The target is a small cysteine-rich CPXCG protein from Gammaproteobacteria. Its site is formed by two cysteine-bearing loops and the adjoining strands, which offer an antibody Fv mostly nonpolar side chains and exposed backbone. Every structure and outcome here is a prediction, with no experimental measurement behind it.

Target sequence: MNEERLDTRPIHCPYCNMPFELLVDASQGSHETWEDCPYCCAPIQLRIIVSPYDGELEDVLVGRDDEVL

Starting Fv: VH: EVQLVQSGAEVKKPGESLKISCKGSGYTFTSYVIGWVRQMPGKGLEWMGMINPGFGGTRYSPSFQGQVTISADKSITTAYLQWSSLKASDTAMYYCARTEISDGTITVDPWGQGTLVTVSS VL: DIVMTQTPLSSPVTLGQPASISCRSSQSLYYSDDIHYLSWLQQRPGQPPRLLIYKASDRFSGVPDRFSGSGAGTDFTLKISRVEAEDVGVYYCMQTLEPPYTFGGGTKVEIK

Co-folded model of the target and the binder:
Amino acid sequence: MNEERLDTRPIHCPYCNMPFELLVDASQGSHETWEDCPYCCAPIQLRIIVSPYDGELEDVLVGRDDEVL
Amino acid sequence: EVQLVQSGAEVKKPGESLKISCKGSGYTFTSYVIGWVRQMPGKGLEWMGMINPGFGGTRYSPSFQGQVTISADKSITTAYLQWSSLKASDTAMYYCARTEISDGTITVDPWGQGTLVTVSS
Amino acid sequence: DIVMTQTPLSSPVTLGQPASISCRSSQSLYYSDDIHYLSWLQQRPGQPPRLLIYKASDRFSGVPDRFSGSGAGTDFTLKISRVEAEDVGVYYCMQTLEPPYTFGGGTKVEIK
């Protein structure tokens, strides 16, 4: 259900530089996804990196839609 | 001069559709967010939502999610607010406003002149 | 949603006298970038709103220096040092910390 909390990671929008808290589901393992900036509505490319050893969130790489992460 | 010019007043009946416009000029349209604000007769201001015309991304106030559609056509530097089926409670003045978002700062300037929408049977 | 509460609802003022408008937010508008995300708008009769103050205290371009903003956290004040006839209208505080952006209920400034 919703008893477990998702990881949160503060990030800055690569377009408008506004900060916000990103909710991350590390249970999927490492993956790529997208989020719209809550301020400027621009699409943010995300690469979620999860440790293969303990399943914990290691990093969130943030980029514009034209960047390779 | 940076300007937002809105379409003219509308008189409609309940159940009719409507799309009002907000044309920007004097600035790079795709570099700023356009927000929509409702002012019911004799009342205060209510933020409805916004659009980034560069990407087409939108954000709605929960009170307006599913009630209106915000869109833009960047080729004619115009943002839109539309209803598929108007209600009498949609009678209000509607403003568009440009929102600058940069370096942790949000300004709301300029504002359009407003579009009065009257919905009555 | 952040609730914005404005007082007073109406502020009748003698020409040349000061006016003071209070705005309180349901949560702090201060962020770790040292910015207070609070703006003040003026709506003259029959006109759209216009921006007066942003970042709680920064006067927008073209706004006379008789308008000043102050405050921090959850409590903010707009002051007009000497009210002029063209200052008649409704004043709104607006938080821009997080969507949905929200406004105070408005304060009507009028000449008595």

The loops carry target Tyr15 and Cys16 and target Pro38 to Cys40, with target Met18 and Pro19 on a strand alongside. HC and LC mark the binder's heavy and light chains, each numbered sequentially. Each mutant is made from the best design so far, called the template.

## Mutant 1

If HC Met50Leu, Gly57Ala and Arg59Asn are made, binding is predicted to be poorer. In the template, HC Met50 rests against target Tyr39 and Cys41, and HC Arg59 against target Pro38. The mutant has no reliable pose, so weakened packing in CDR-H2 is only an inference.

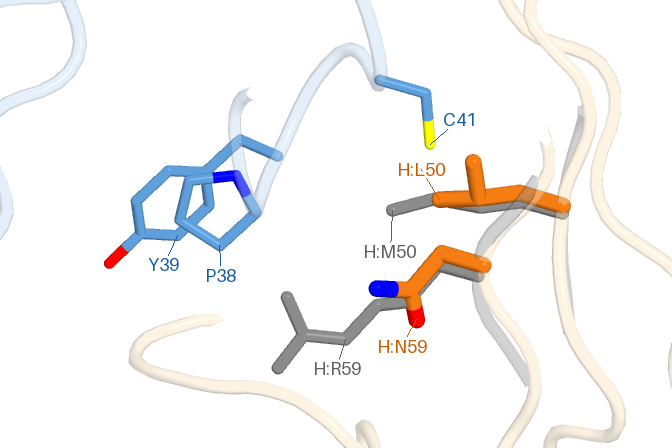
HC Met50Leu and Arg59Asn are overlaid on the template pose near target Pro38, Tyr39 and Cys41, with old side chains gray, new ones orange and target residues blue. Only one of the repeated predictions is pictured each time, with dashes for its possible hydrogen bonds; only those that persist from model to model count as bonds in the text.

## Mutant 2

Computationally, the binder carrying HC Gly57Phe, HC Ile106Asp and LC Leu97Ile binds far less favorably than the template. Its placement is uncertain. Two explanations are plausible: phenylalanine adds bulk where glycine skims target Cys41, and aspartate puts a charge where isoleucine meets nonpolar target Met18.

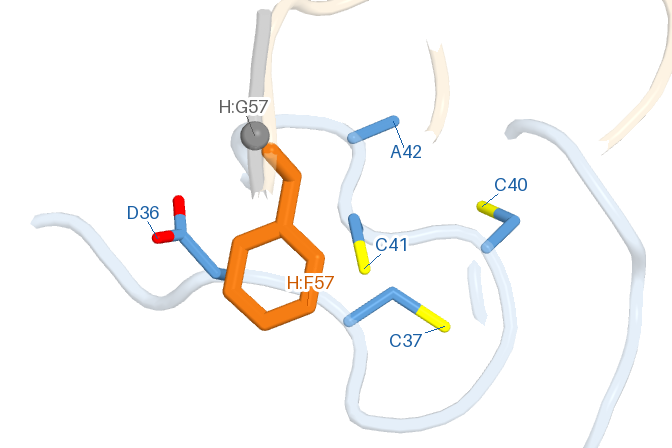
HC Gly57Phe is overlaid on the template pose near target Asp36, Cys40 and Cys41.

## Mutant 3

With HC Gly57Phe and Thr105Met, predicted affinity worsens sharply, and no dependable pose emerges. The original residues only graze target Cys41 and Met18, respectively. The recurrence of HC Phe57 suggests crowding, although neither mutant isolates it.

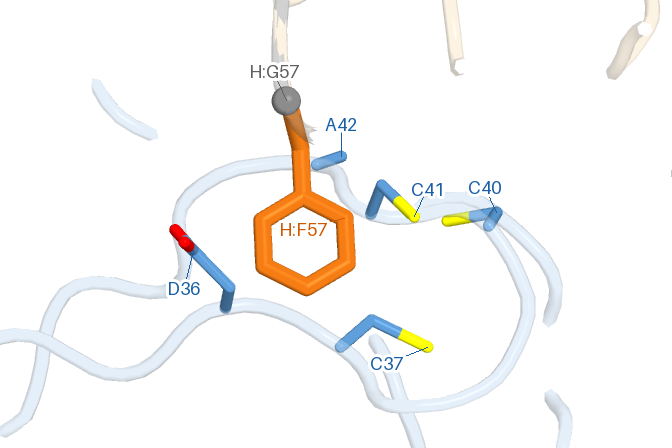
HC Gly57Phe is superimposed on the template pose beside target Cys37, Cys41 and Ala42.

## Mutant 4

The modelled grip of the HC Asp103His, LC Pro99Val mutant loosens greatly. In the template, HC Asp103 brushes target Cys16 and Asn17, while LC Pro99 lies against target Tyr39. Without a trustworthy mutant pose, the contacts leave this loss unexplained.

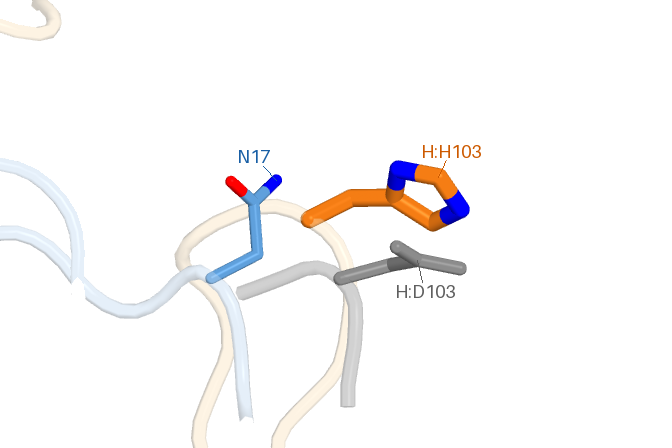
HC Asp103His is shown beside target Asn17.

## Mutant 5

For HC Asn52Val, Ser102Val and Gly104Tyr, computed affinity is far lower than the template's. HC Asn52 normally hydrogen-bonds to the backbone of target Cys40 and leans on target Cys41. A valine side chain cannot make that bond, which may explain the loss, but the pose is unresolved and the CDR-H3 edits could contribute.

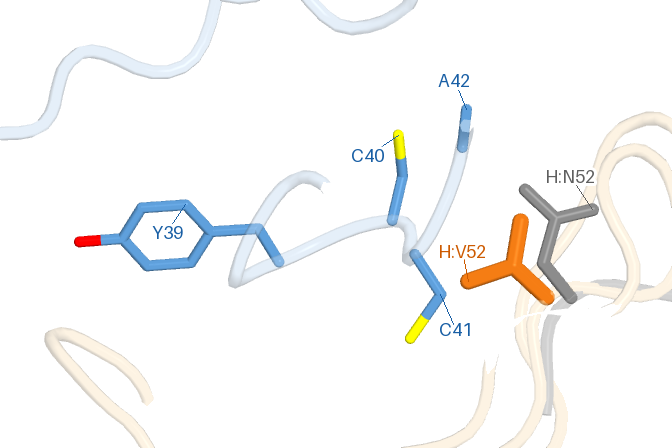
HC Asn52Val is overlaid on the template pose near target Cys40 and Cys41.

## Mutant 6

With LC Tyr31Leu, Asp34Gly and Ile35Val included, the binder is expected to outbind the template, and it becomes the new template. Leucine keeps the packing that tyrosine makes with target Pro19, while the other two CDR-L1 positions have no lasting contact before or after. An aliphatic side chain suits a proline ring, but the unchanged contacts do not explain the gain.

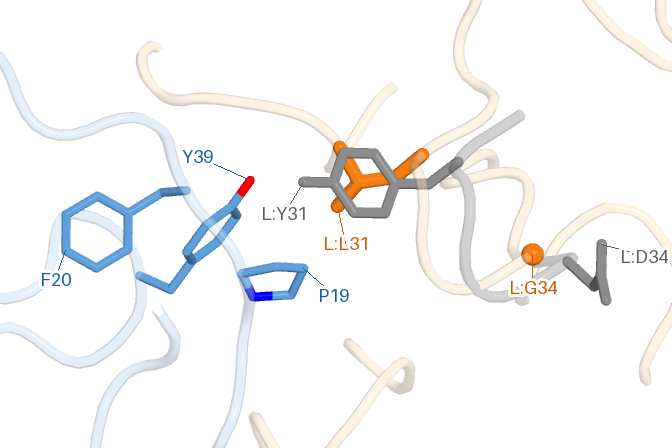
LC Tyr31Leu and Asp34Gly are shown with target Pro19, Phe20 and Tyr39.

## Mutant 7

If HC Asn52Gly, HC Phe55Leu and LC Asp33Arg are made, binding is predicted to be much poorer. Glycine removes the side chain that bonds to target Cys40, and leucine replaces a ring spanning target Tyr15, Ala42 and Pro43. Either could matter, though the mutant cannot be placed reliably.

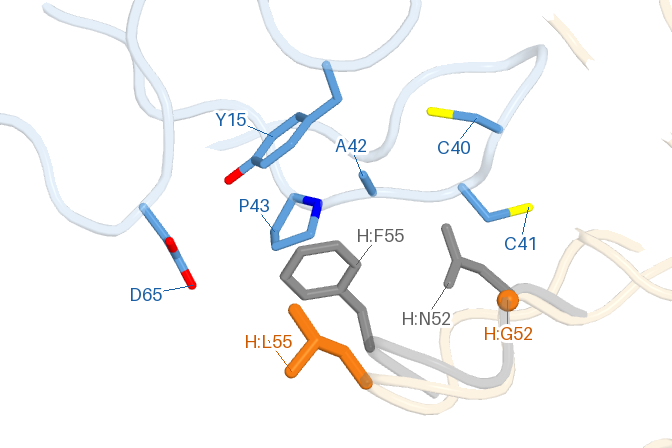
HC Phe55Leu and Asn52Gly are overlaid on the template pose near target Tyr15, Cys40, Ala42 and Pro43.

## Mutant 8

Computationally, the binder carrying HC Phe55Leu, HC Gly57Leu and LC Glu98Trp compares very unfavorably with the template. It gives up the same aromatic ring and adds bulk near target Cys41 and Tyr39. No convincing pose distinguishes lost packing from crowding.

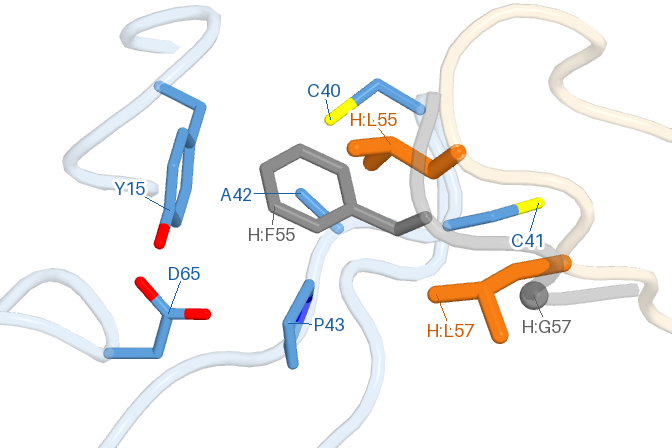
HC Phe55Leu and Gly57Leu are shown with target Tyr15, Cys41, Ala42 and Pro43.

## Mutant 9

With HC Thr107Glu and LC Thr96Val, predicted affinity worsens. LC position 96 loses a faint contact with target Tyr39, and HC position 107 has no persistent contact in either form. Such small changes do little to explain the result.

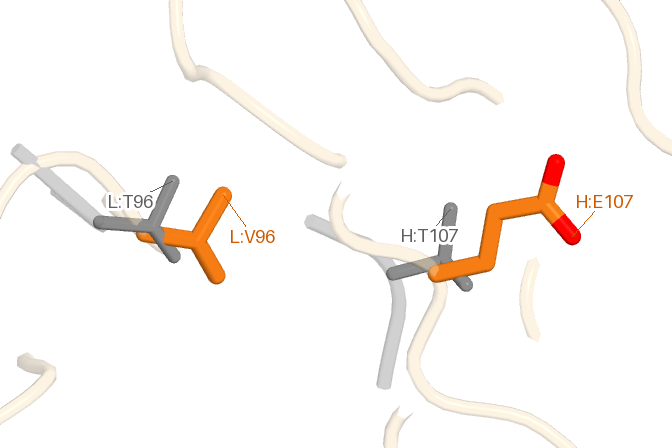
LC Thr96Val and HC Thr107Glu are shown, with no target residue close enough to draw.

## Mutant 10

The modelled grip of the HC Gly54Lys, Ser102Asn mutant tightens, and both edits enter the template. HC position 54 still has no steady partner, and asparagine grazes target Cys16 just as serine does. An indirect effect on loop shape is possible, but these contacts do not establish one.

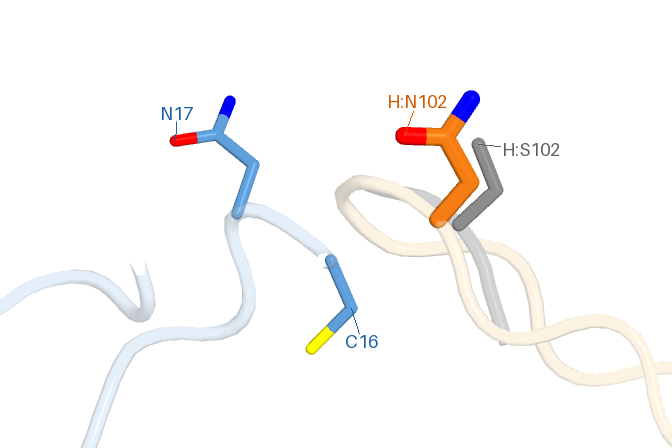
HC Ser102Asn is shown beside target Cys16 and Asn17.

## Mutant 11

For HC Arg59Lys, HC Gly104Ser and LC Tyr37Val, computed affinity is lower than the template's. In this template, HC Arg59 both packs against target Pro38 and hydrogen-bonds to its backbone. Lysine keeps the charge but neither interaction, suggesting that arginine's reach and shape matter. LC Val37 also loses tyrosine's contact with target Met18, although LC Leu31 picks that residue up.

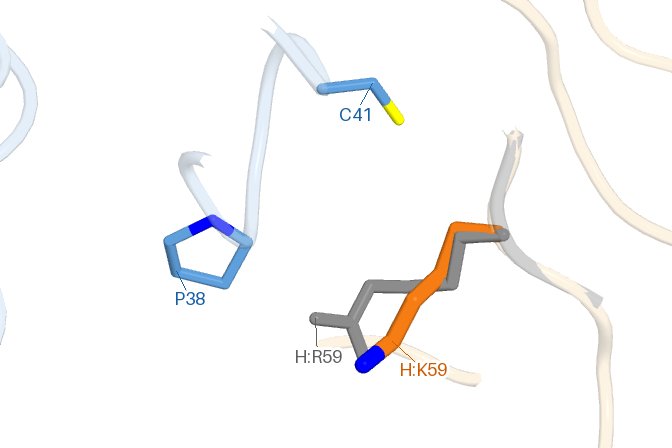
HC Arg59Lys is shown with target Pro38 and Cys41.

## Mutant 12

With HC Met50Ile, Asn52Met and Asp103Tyr included, the binder is expected to underperform the template. Isoleucine loses contact with target Tyr39, methionine forfeits the bond to target Cys40, and LC Leu97 loses its backbone bond to target Tyr39.

By now, the template's HC Asp103 hydrogen-bonds to target Asn17 and, backbone to backbone, to target Cys16. Tyrosine keeps only the latter bond while covering target Asn17 to Pro19, apparently too little to offset the losses.

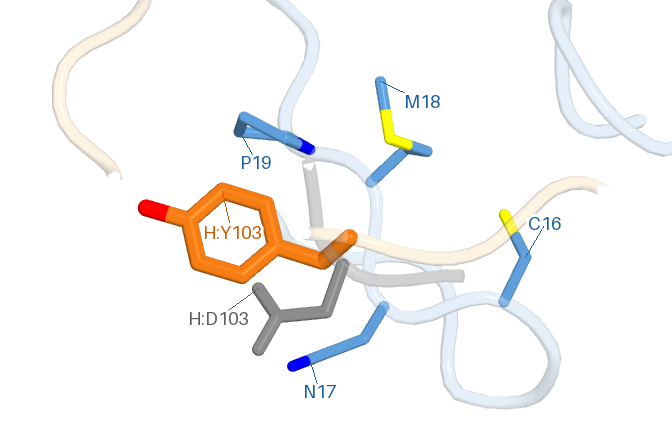
HC Asp103Tyr is shown along target Cys16, Asn17, Met18 and Pro19.

## Mutant 13

If HC Phe55Leu, HC Arg59Asn and LC Leu31Tyr are made, binding is predicted to be far poorer. The LC edit restores the starting residue beside target Pro19. The smaller HC side chains probably weaken the hold on target Tyr15, Pro38 and Pro43, though there is no credible pose to confirm this.

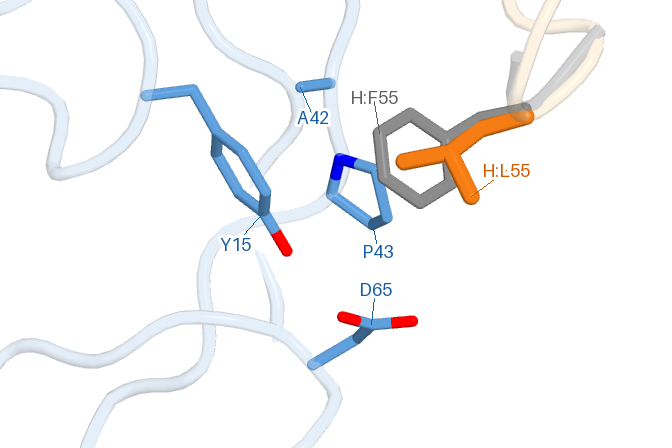
HC Phe55Leu is overlaid on the template pose near target Tyr15, Ala42, Pro43 and Asp65.

## Mutant 14

Computationally, the binder carrying HC Val33Leu, HC Asp103Tyr and LC Leu97Val binds comparably to the template, which stays unchanged. HC Leu33 still meets target Cys40. HC Tyr103 keeps the backbone bond to target Cys16 and trades the bond to target Asn17 for packing across target His12 and Asn17 to Pro19. Meanwhile, target Tyr39 loses its bond to LC position 97 and some HC packing, so gains and losses may cancel.

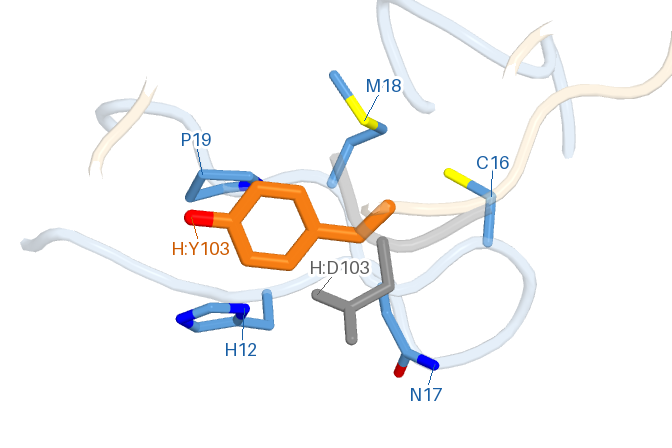
HC Asp103Tyr is shown with target His12 and Cys16 to Pro19.

## Mutant 15

With HC Thr99Ile, LC Tyr37Leu and LC Pro99Ser, predicted affinity improves, and all three edits join the template. LC Leu37 only brushes target Met18 and Tyr39, while LC Leu31 now packs against target Met18. Neither HC Ile99 nor LC Ser99 holds a steady contact. The same LC Leu31 contact appears in mutant 11, so it is not a sufficient explanation.

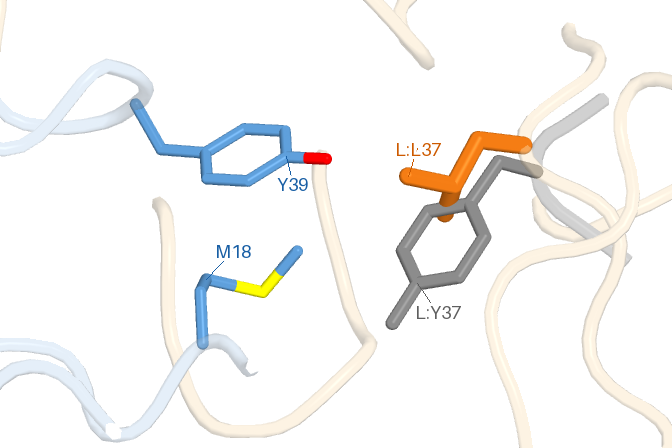
LC Tyr37Leu is shown with target Met18 and Tyr39.

## Mutant 16

The modelled grip of the HC Asn52Asp, LC Leu31Gly mutant loosens markedly, leaving its pose in doubt. Aspartate resembles asparagine in shape, but its charged side chain cannot donate a hydrogen bond, which may matter at target Cys40. Glycine removes the side chain covering target Met18 and Pro19.

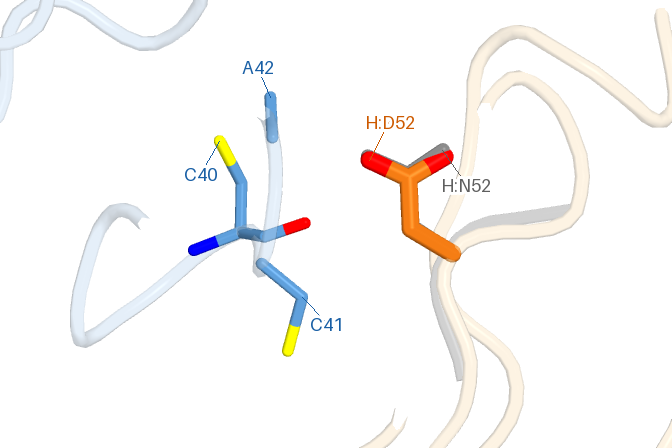
HC Asn52Asp is overlaid on the template pose near target Cys40, Cys41 and Ala42.

## Mutant 17

For HC Val33Phe, HC Asn52Met and LC Ser32Tyr, computed affinity is far lower than the template's. Both HC positions face target Cys40, where phenylalanine may be too large and methionine lacks the hydrogen-bonding amide. With no settled pose, this reading is tentative.

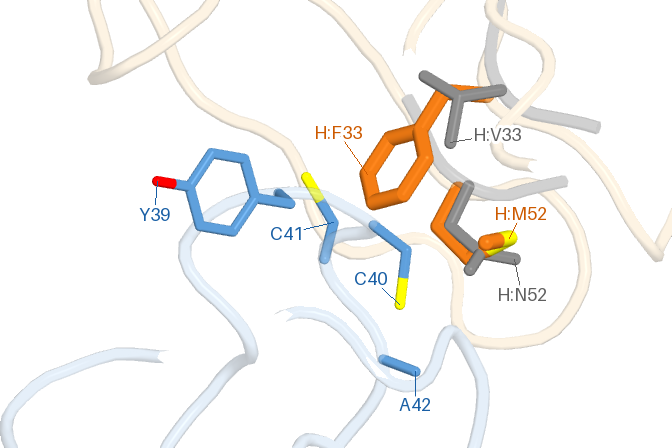
HC Asn52Met and Val33Phe are overlaid on the template pose near target Tyr39 to Ala42.

## What the target asks of a binder

The best design is mutant 15, which also carries the edits of mutants 6 and 10. It is predicted to bind far better than the starting Fv, and its interface is modelled with confidence.

Final sequence: VH: EVQLVQSGAEVKKPGESLKISCKGSGYTFTSYVIGWVRQMPGKGLEWMGMINPKFGGTRYSPSFQGQVTISADKSITTAYLQWSSLKASDTAMYYCARIEINDGTITVDPWGQGTLVTVSS VL: DIVMTQTPLSSPVTLGQPASISCRSSQSLYLSDGVHLLSWLQQRPGQPPRLLIYKASDRFSGVPDRFSGSGAGTDFTLKISRVEAEDVGVYYCMQTLESPYTFGGGTKVEIK

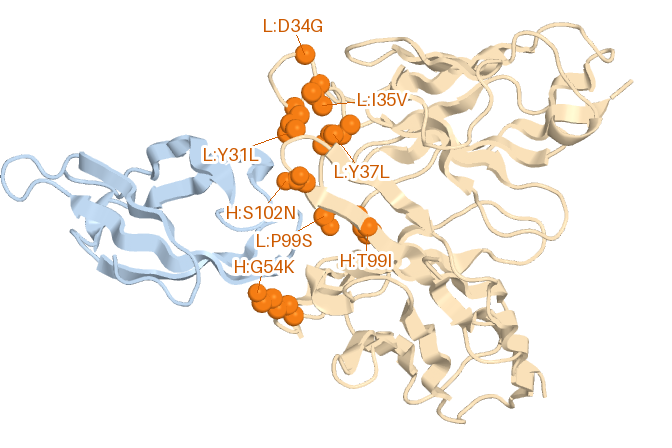
The final complex shows the target in pale blue and the binder in pale orange, with side chains that differ from the start as orange spheres.

Because every mutant combines edits, preferences at single positions are inferences. Around target Pro38 to Pro43, the predictions favor a hydrogen-bonding amide at HC Asn52, an aromatic ring at HC Phe55, long side chains at HC Met50 and Arg59, and a modest aliphatic one at HC Val33.

Over target Met18, Pro19 and Tyr39, they favor aliphatic packing, shared among HC Ile101, HC Ile106 and LC Leu31. Backbone hydrogen bonds from HC Asp103 to target Cys16 and from LC Leu97 to target Tyr39 complete the interface.

The predictions disfavor replacing HC Asn52, shrinking HC Phe55 or Arg59, and enlarging HC Gly57. More tentatively, they disfavor a charge at HC position 106 or stripping the side chain from LC position 31. The predicted gains come from keeping the central contacts while adjusting CDR-L1 and positions that touch the target little or not at all.